# Substitutions in a nanobody designed against a helix-turn-helix transcriptional regulator

Target, a helix-turn-helix transcriptional regulator from Enterobacterales: MNTTFPLNDDFKPIPINGYLSKNDLCNFFRISRSTLNRWIRNGDIPGPEFIGRIEVGWKPEFLKVSRT

Starting nanobody (the binder), numbered sequentially along the chain: QVQLVESGGGLVQAGGSLRLSCAASGRTSSIKEYGWFRQAPGKEREIVGAINVRVETTYYADSVRGRVTISRDYAQNTVYLQMNSLKPEDTAVYYCAAARRGLLIGGLEPSEYDYWGQGTQVTVSS

Computed backbone of the complex, before any changes:
Amino acid sequence: MNTTFPLNDDFKPIPINGYLSKNDLCNFFRISRSTLNRWIRNGDIPGPEFIGRIEVGWKPEFLKVSRT
Amino acid sequence: QVQLVESGGGLVQAGGSLRLSCAASGRTSSIKEYGWFRQAPGKEREIVGAINVRVETTYYADSVRGRVTISRDYAQNTVYLQMNSLKPEDTAVYYCAAARRGLLIGGLEPSEYDYWGQGTQVTVSS
Repeated sequence: MNTTFPLNDDFKPIPINGYLSKNDLCNFFRISRSTLNRWIRNGDIPGPEFIGRIEVGWKPEFLKVSRT
Repeated sequence: QVQLVESGGGLVQAGGSLRLSCAASGRTSSIKEYGWFRQAPGKEREIVGAINVRVETTYYADSVRGRVTISRDYAQNTVYLQMNSLKPEDTAVYYCAAARRGLLIGGLEPSEYDYWGQGTQVTVSS
């Protein structure tokens, strides 16, 4: 039935220049850094955004998803 | 290689409910995200909501938030759109779409989806 942990709905990260870090996503999804990297590598979730060649991370809207 | 078939559309009175189904077949293990879209006459196709297969998170457009729910039956490769408190403005052809990449809230644009059903008509009378 539920194969994932509940989302961390109380998590309120402070975005850096408007973007969330990998640590922010790990806290929100309640997963390890290695699990997050695997999800990105496998295409299960979007990878980080870039401005030019500089990795900036994820927009805060990423936290607006839910689990029912 | 993936086929999507919507069903469950029809005529319903305002305030009523309807559940749409999207049956997926073929290489469904490649699908990372499902989306529901709709298109009313003379309007652009717009997102209704989406569900990520791996993370099991949902997203809903503001115009339907609180009135719709997306769920999956993994064993039957079927995605559902439950619509409640229907309004005449919900009248549209509803499309199921699937993507081979996880999108989350990035999946608001039809161009991000690889596979599409042919649609099912929902008509809400006043």

All structures and effects on binding described here are computational predictions, not measurements.

1. K32A ranks far lower than the starting design. In the starting model, Lys32 in the binder's CDR1 forms a salt bridge with Asp44, in a target loop. Alanine has neither the charge nor the reach for this pairing, which probably explains why the variant cannot be placed reliably on the target. The starting design remains the current lead.

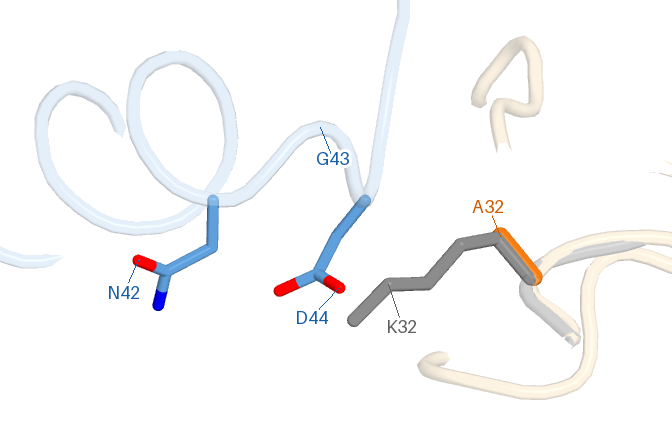
K32A laid onto the earlier design's pose near target Asn42, Gly43 and Asp44, with the old side chain gray, the new one orange and target residues blue. Throughout, dashed lines are the polar contacts of just the one model drawn; the text follows the consensus of the predictions, so the two can differ.

2. With R54L/I105P, the modelled interface deteriorates sharply. In the current lead, Arg54 of CDR2 lies against target Trp39 and forms a salt bridge with Asp44, while Ile105 of CDR3 rests on target Glu61 and Phe62. Leucine removes the charge, and proline restricts the loop backbone. Either could account for the lack of a dependable pose, and neither is kept.

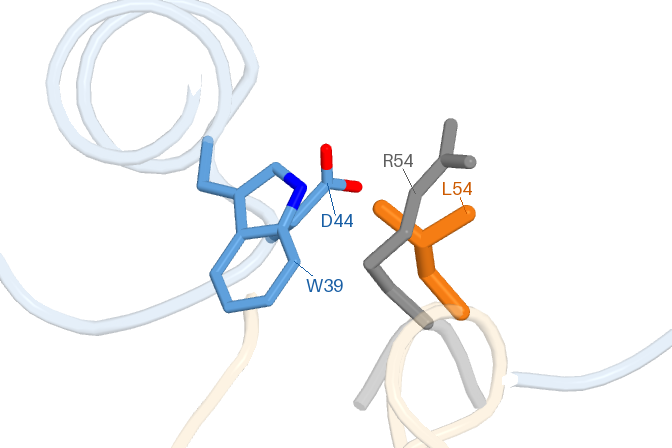
R54L, shown with target Trp39 and Asp44.

3. K32H also ranks far below the starting design, and its placement on the target is uncertain. Histidine is polar, but it is shorter than lysine and mostly uncharged at neutral pH, making it a poor partner for target Asp44. Together with the alanine result, this suggests that binder position 32 needs a long, positively charged side chain.

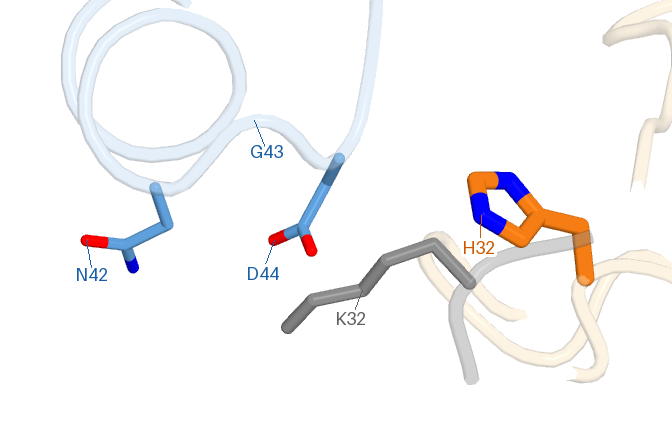
K32H, shown with target Asn42, Gly43 and Asp44.

4. T58S improves the modelled interface and becomes the current lead. Thr58 in CDR2 makes a backbone-to-backbone hydrogen bond with target Ser66 and a further hydrogen bond to the same residue; serine keeps only the former. The gains lie nearby, where binder Ile51 now meets target Thr68 and binder Glu56 hydrogen-bonds through the backbone with Arg67 and Thr68. Removing the methyl group may let CDR2 settle more closely along the target's C-terminal tail.

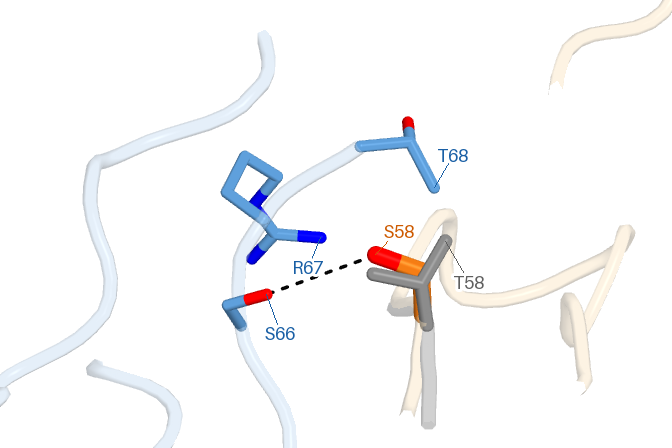
T58S, shown with target Ser66, Arg67 and Thr68.

5. L104F ranks higher than the current lead and replaces it. Leu104 in CDR3 sits against a hydrophobic patch formed by target Ile45, Pro46, Phe62 and Val65. Phenylalanine retains these partners and also reaches target Phe29. The larger, wholly nonpolar ring appears to fill the patch better, outweighing the loss of a contact between binder Ile105 and target Lys64.

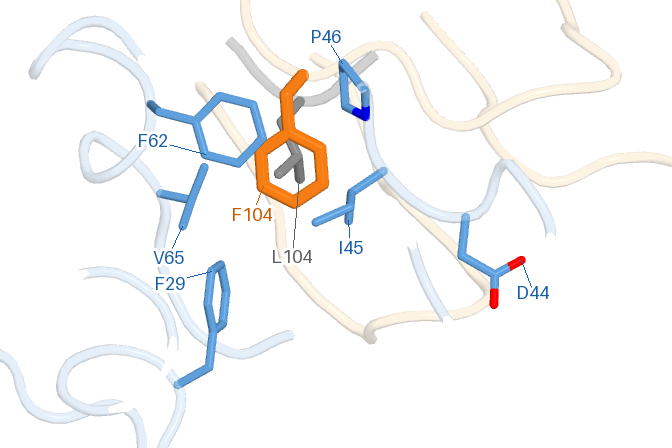
L104F, shown with target Phe29, Asp44, Ile45, Pro46, Phe62 and Val65.

6. For R54Q the ranking falls steeply, so Arg54 is retained. This binder arginine lies against target Asp44 in the current lead, whereas the glutamine variant has no well-defined position on the target. Glutamine can donate hydrogen bonds but is shorter and neutral. As with the earlier leucine, losing positive charge beside the aspartate is a plausible cause, and here no second substitution complicates the reading.

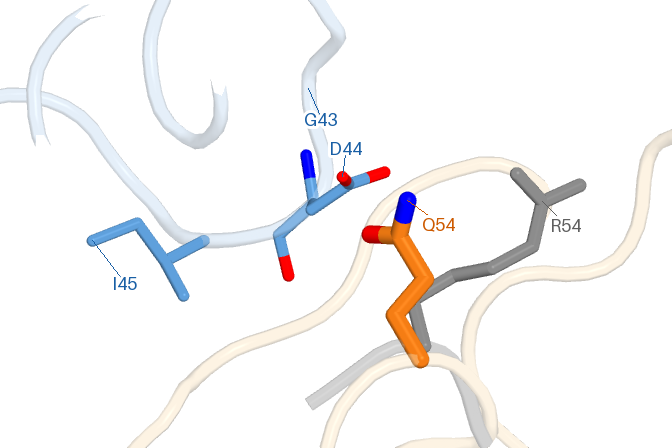
R54Q laid onto the earlier design's pose, with target Gly43, Asp44 and Ile45.

7. The modelled interface deteriorates with V55I/F104T, and the pair is dropped. In CDR2, Ile55 preserves the valine's contacts with target Phe29 and Trp39 and its backbone hydrogen bond to Arg67, and adds a contact with Ile45. Binder Thr104, smaller and more polar than phenylalanine, keeps target Pro46 and Phe62 but loses Phe29, Ile45 and Val65. That loss is the likelier cause, although the substitutions are not tested separately.

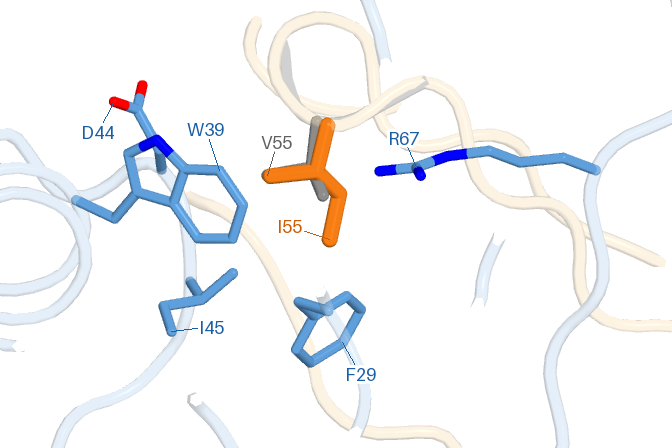
V55I, shown with target Phe29, Trp39, Asp44, Ile45 and Arg67.

8. S58R/R101F ranks much lower than the current lead, which stands. Binder Ser58 pairs its backbone with that of target Ser66, while Arg101 in CDR3 only grazes target Gly43. No reliable complex is predicted after the change. A long, charged arginine could disturb the pairing along the tail, but exchanging Arg101 for an aromatic residue could also alter CDR3, so the cause is unresolved.

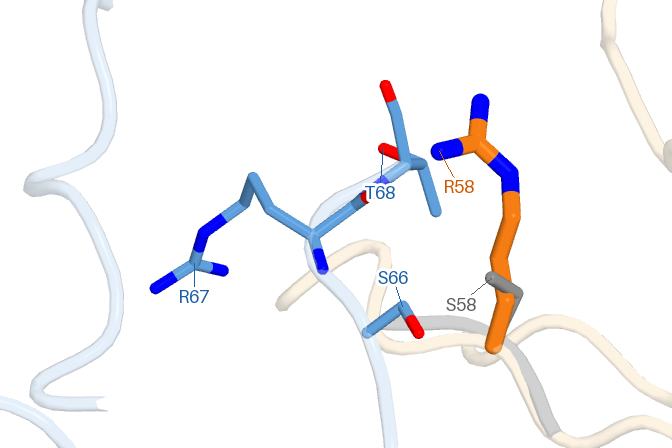
S58R laid onto the earlier design's pose, with target Ser66, Arg67 and Thr68.

9. L103W/F104Y causes a large drop in rank and is not carried forward. Binder Leu103 only skims target Pro46, and tryptophan adds merely a glancing contact with Phe62. Binder Tyr104 retains target Ile45 but loses Phe29, Pro46, Phe62 and Val65. Its hydroxyl group may suit the nonpolar patch poorly, or the bulky neighbouring tryptophan may displace the loop.

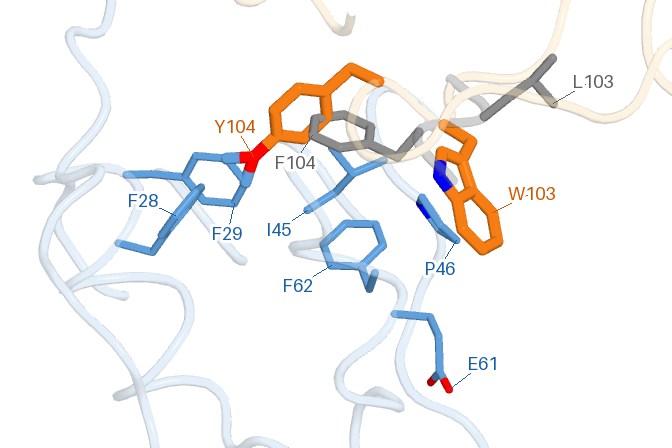
L103W/F104Y, with the old binder laid onto the new pose beside target Phe28, Phe29, Ile45, Pro46, Glu61 and Phe62.

10. I105N leaves the ranking essentially unchanged. Binder Ile105 rests against target Glu61, and asparagine makes only light contact with Glu61 and Phe62. Since a polar replacement costs so little, hydrophobic contact at this position probably contributes little to predicted binding. The current lead keeps isoleucine.

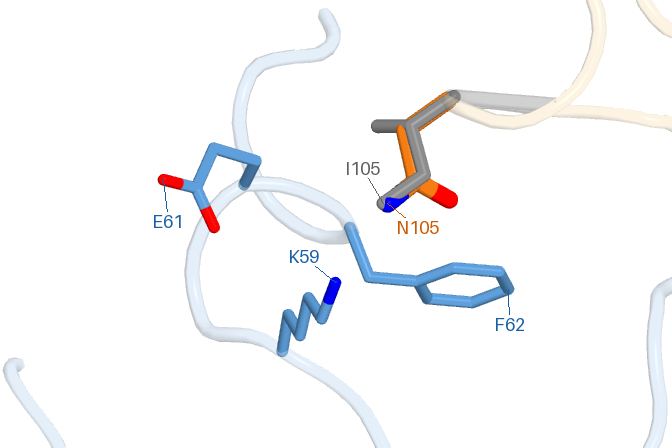
I105N, shown with target Lys59, Glu61 and Phe62.

11. L103M ranks lower and is set aside. Like leucine, methionine is only marginally in contact with target Pro46, so the differences lie elsewhere. Binder Arg54 gains a contact with target Trp39, but binder Lys32 loses a hydrogen bond to the backbone of Asn42, and Phe104 no longer lies against Pro46. Leu103 may act indirectly, by holding CDR3 in a shape that positions its neighbours.

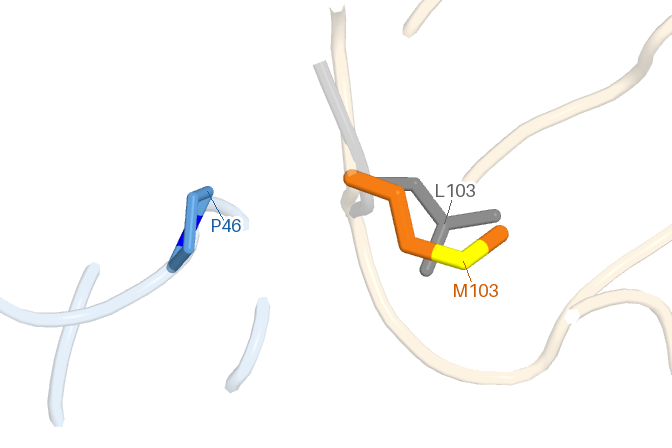
L103M, shown with target Pro46.

12. With T57H the modelled interface deteriorates severely. Thr57 in CDR2 fits against the nonpolar side chains of target Leu7 and Val65, whereas the histidine variant yields no trustworthy pose. The imidazole ring is probably too large or too polar for a site occupied by a compact, branched residue. The current lead is unchanged.

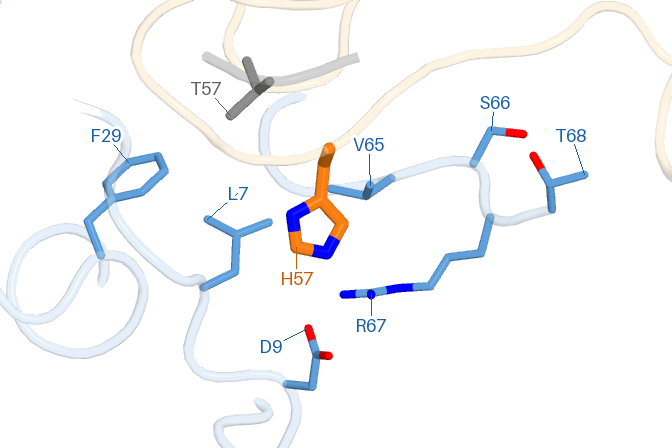
T57H, shown with target Leu7, Asp9, Phe29, Val65, Ser66, Arg67 and Thr68.

13. Y59D falls far below the current lead and is discarded. Tyr59 in CDR2 only brushes target Lys64 and Val65, yet with aspartate the binder can no longer be positioned with any certainty, despite the prospect of a charge pair with Lys64. Such light contacts do not explain so large an effect. The ring may instead support the binder's own loop structure.

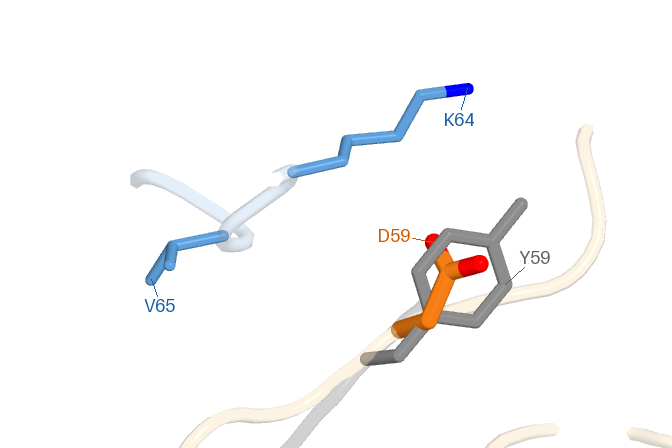
Y59D, shown with target Lys64 and Val65.

14. V55W likewise ranks far lower, so valine stays. Binder Val55 nestles against target Phe29 and Trp39, with a backbone hydrogen bond to Arg67, and the tryptophan variant finds no convincing placement. Isoleucine preserves these contacts in design 7, which suggests that the site has room for a small aliphatic residue but not for an indole ring.

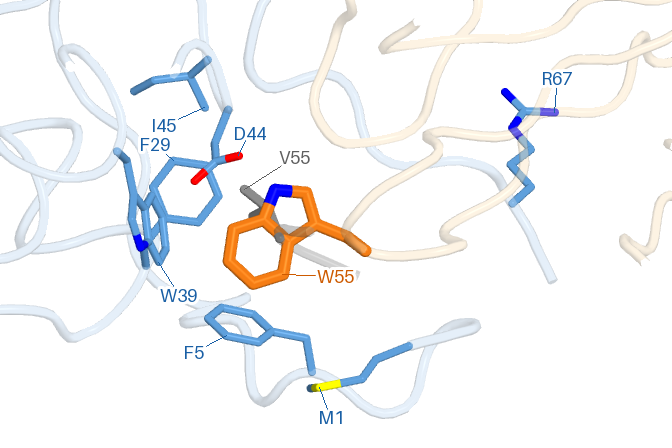
V55W, shown with target Met1, Phe5, Phe29, Trp39, Asp44, Ile45 and Arg67.

15. The modelled interface improves with T57V/Y59F, and this design becomes the current lead. Binder Val57 matches threonine in shape but has a methyl group in place of the hydroxyl; it keeps target Leu7 and Val65 and also contacts Ser66 and Arg67. Binder Phe59 stays in the same light contact with target Lys64 and Val65 as tyrosine. The contacts point toward position 57, but the gain can be assigned only to the pair.

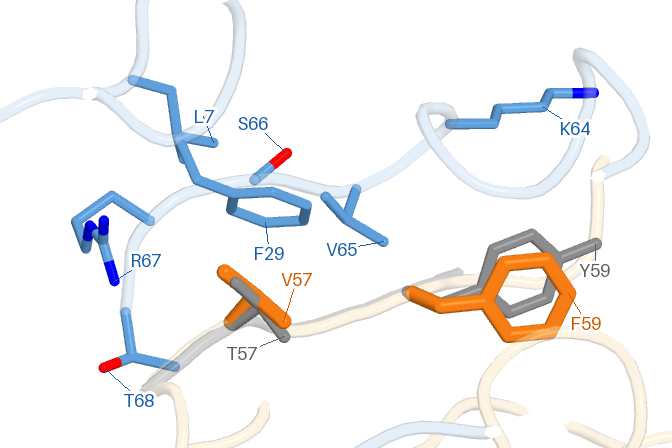
T57V/Y59F, shown with target Leu7, Phe29, Lys64, Val65, Ser66, Arg67 and Thr68.

16. F59W ranks much lower and is not adopted. Tryptophan skirts target Lys64 and Val65 just as phenylalanine does, so the contacts offer no explanation. Because binder position 59 accepts tyrosine and phenylalanine but neither aspartate nor tryptophan, it may need a six-membered aromatic ring, with aromatic character alone being insufficient.

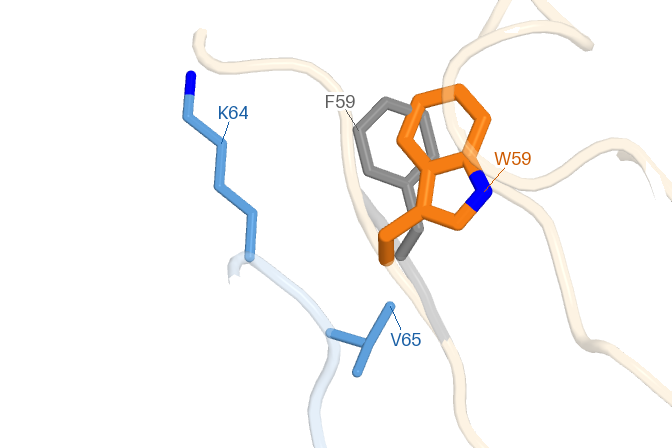
F59W, shown with target Lys64 and Val65.

17. V57N brings a steep fall in rank, and valine is retained. The fit of binder Val57 against target Leu7, Val65, Ser66 and Arg67 gives way to an unreliable prediction of the complex. Asparagine is fairly small, but it is polar and lacks the β-branch shared by threonine and valine. With the histidine result, this suggests a preference for a compact, branched side chain offering nonpolar surface.

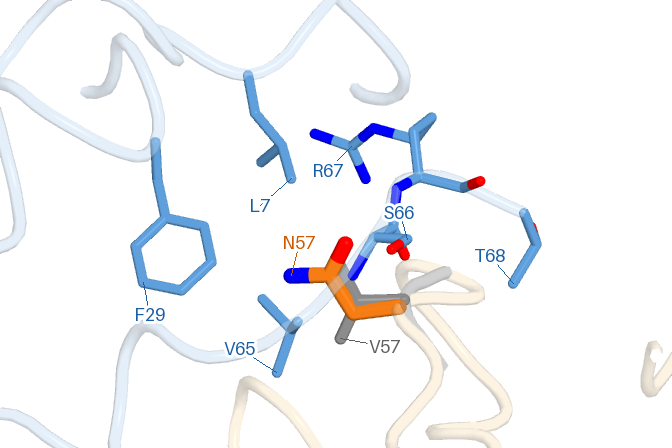
V57N laid onto the earlier design's pose, with target Leu7, Phe29, Val65, Ser66, Arg67 and Thr68.

The best design overall is design 15, which carries T57V/T58S/Y59F/L104F. It ranks far higher than the starting nanobody, and its interface is predicted with confidence.

Final sequence: QVQLVESGGGLVQAGGSLRLSCAASGRTSSIKEYGWFRQAPGKEREIVGAINVRVEVSFYADSVRGRVTISRDYAQNTVYLQMNSLKPEDTAVYYCAAARRGLFIGGLEPSEYDYWGQGTQVTVSS

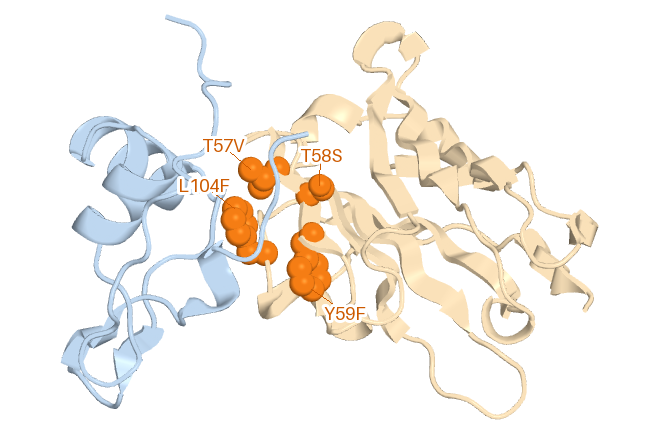
The whole final complex, with the target pale blue, the binder pale orange and side chains that differ from the start shown as orange spheres.

The predictions favor a binder that engages three regions of this target. The first is the loop around target Asp44, which calls for long, positively charged side chains. Binder Lys32 and Arg54 both form salt bridges with the aspartate in the final model, supported by hydrogen bonds from binder Asn52 and Gly102 to the backbones of target Asp44 and Gly43. Every design that replaces either charged residue ranks far lower.

The second is the hydrophobic surface formed by target Phe29, Trp39, Ile45, Pro46, Phe62 and Val65. Here the models favor phenylalanine at binder position 104 and a small aliphatic residue such as valine at 55. Tryptophan at 55 is disfavored, and threonine and tyrosine at 104 lose contacts, although each is seen only alongside another substitution. Leucine is preferred to methionine at 103, while 105 tolerates asparagine.

The third is the target's tail from Val65 to Thr68, together with Leu7. The predictions favor backbone hydrogen bonds from CDR2 along this stretch, with serine at binder position 58, a compact β-branched residue at 57 and phenylalanine or tyrosine at 59. They argue against histidine or asparagine at 57 and aspartate or tryptophan at 59, and against assuming that a residue with little target contact can be changed freely.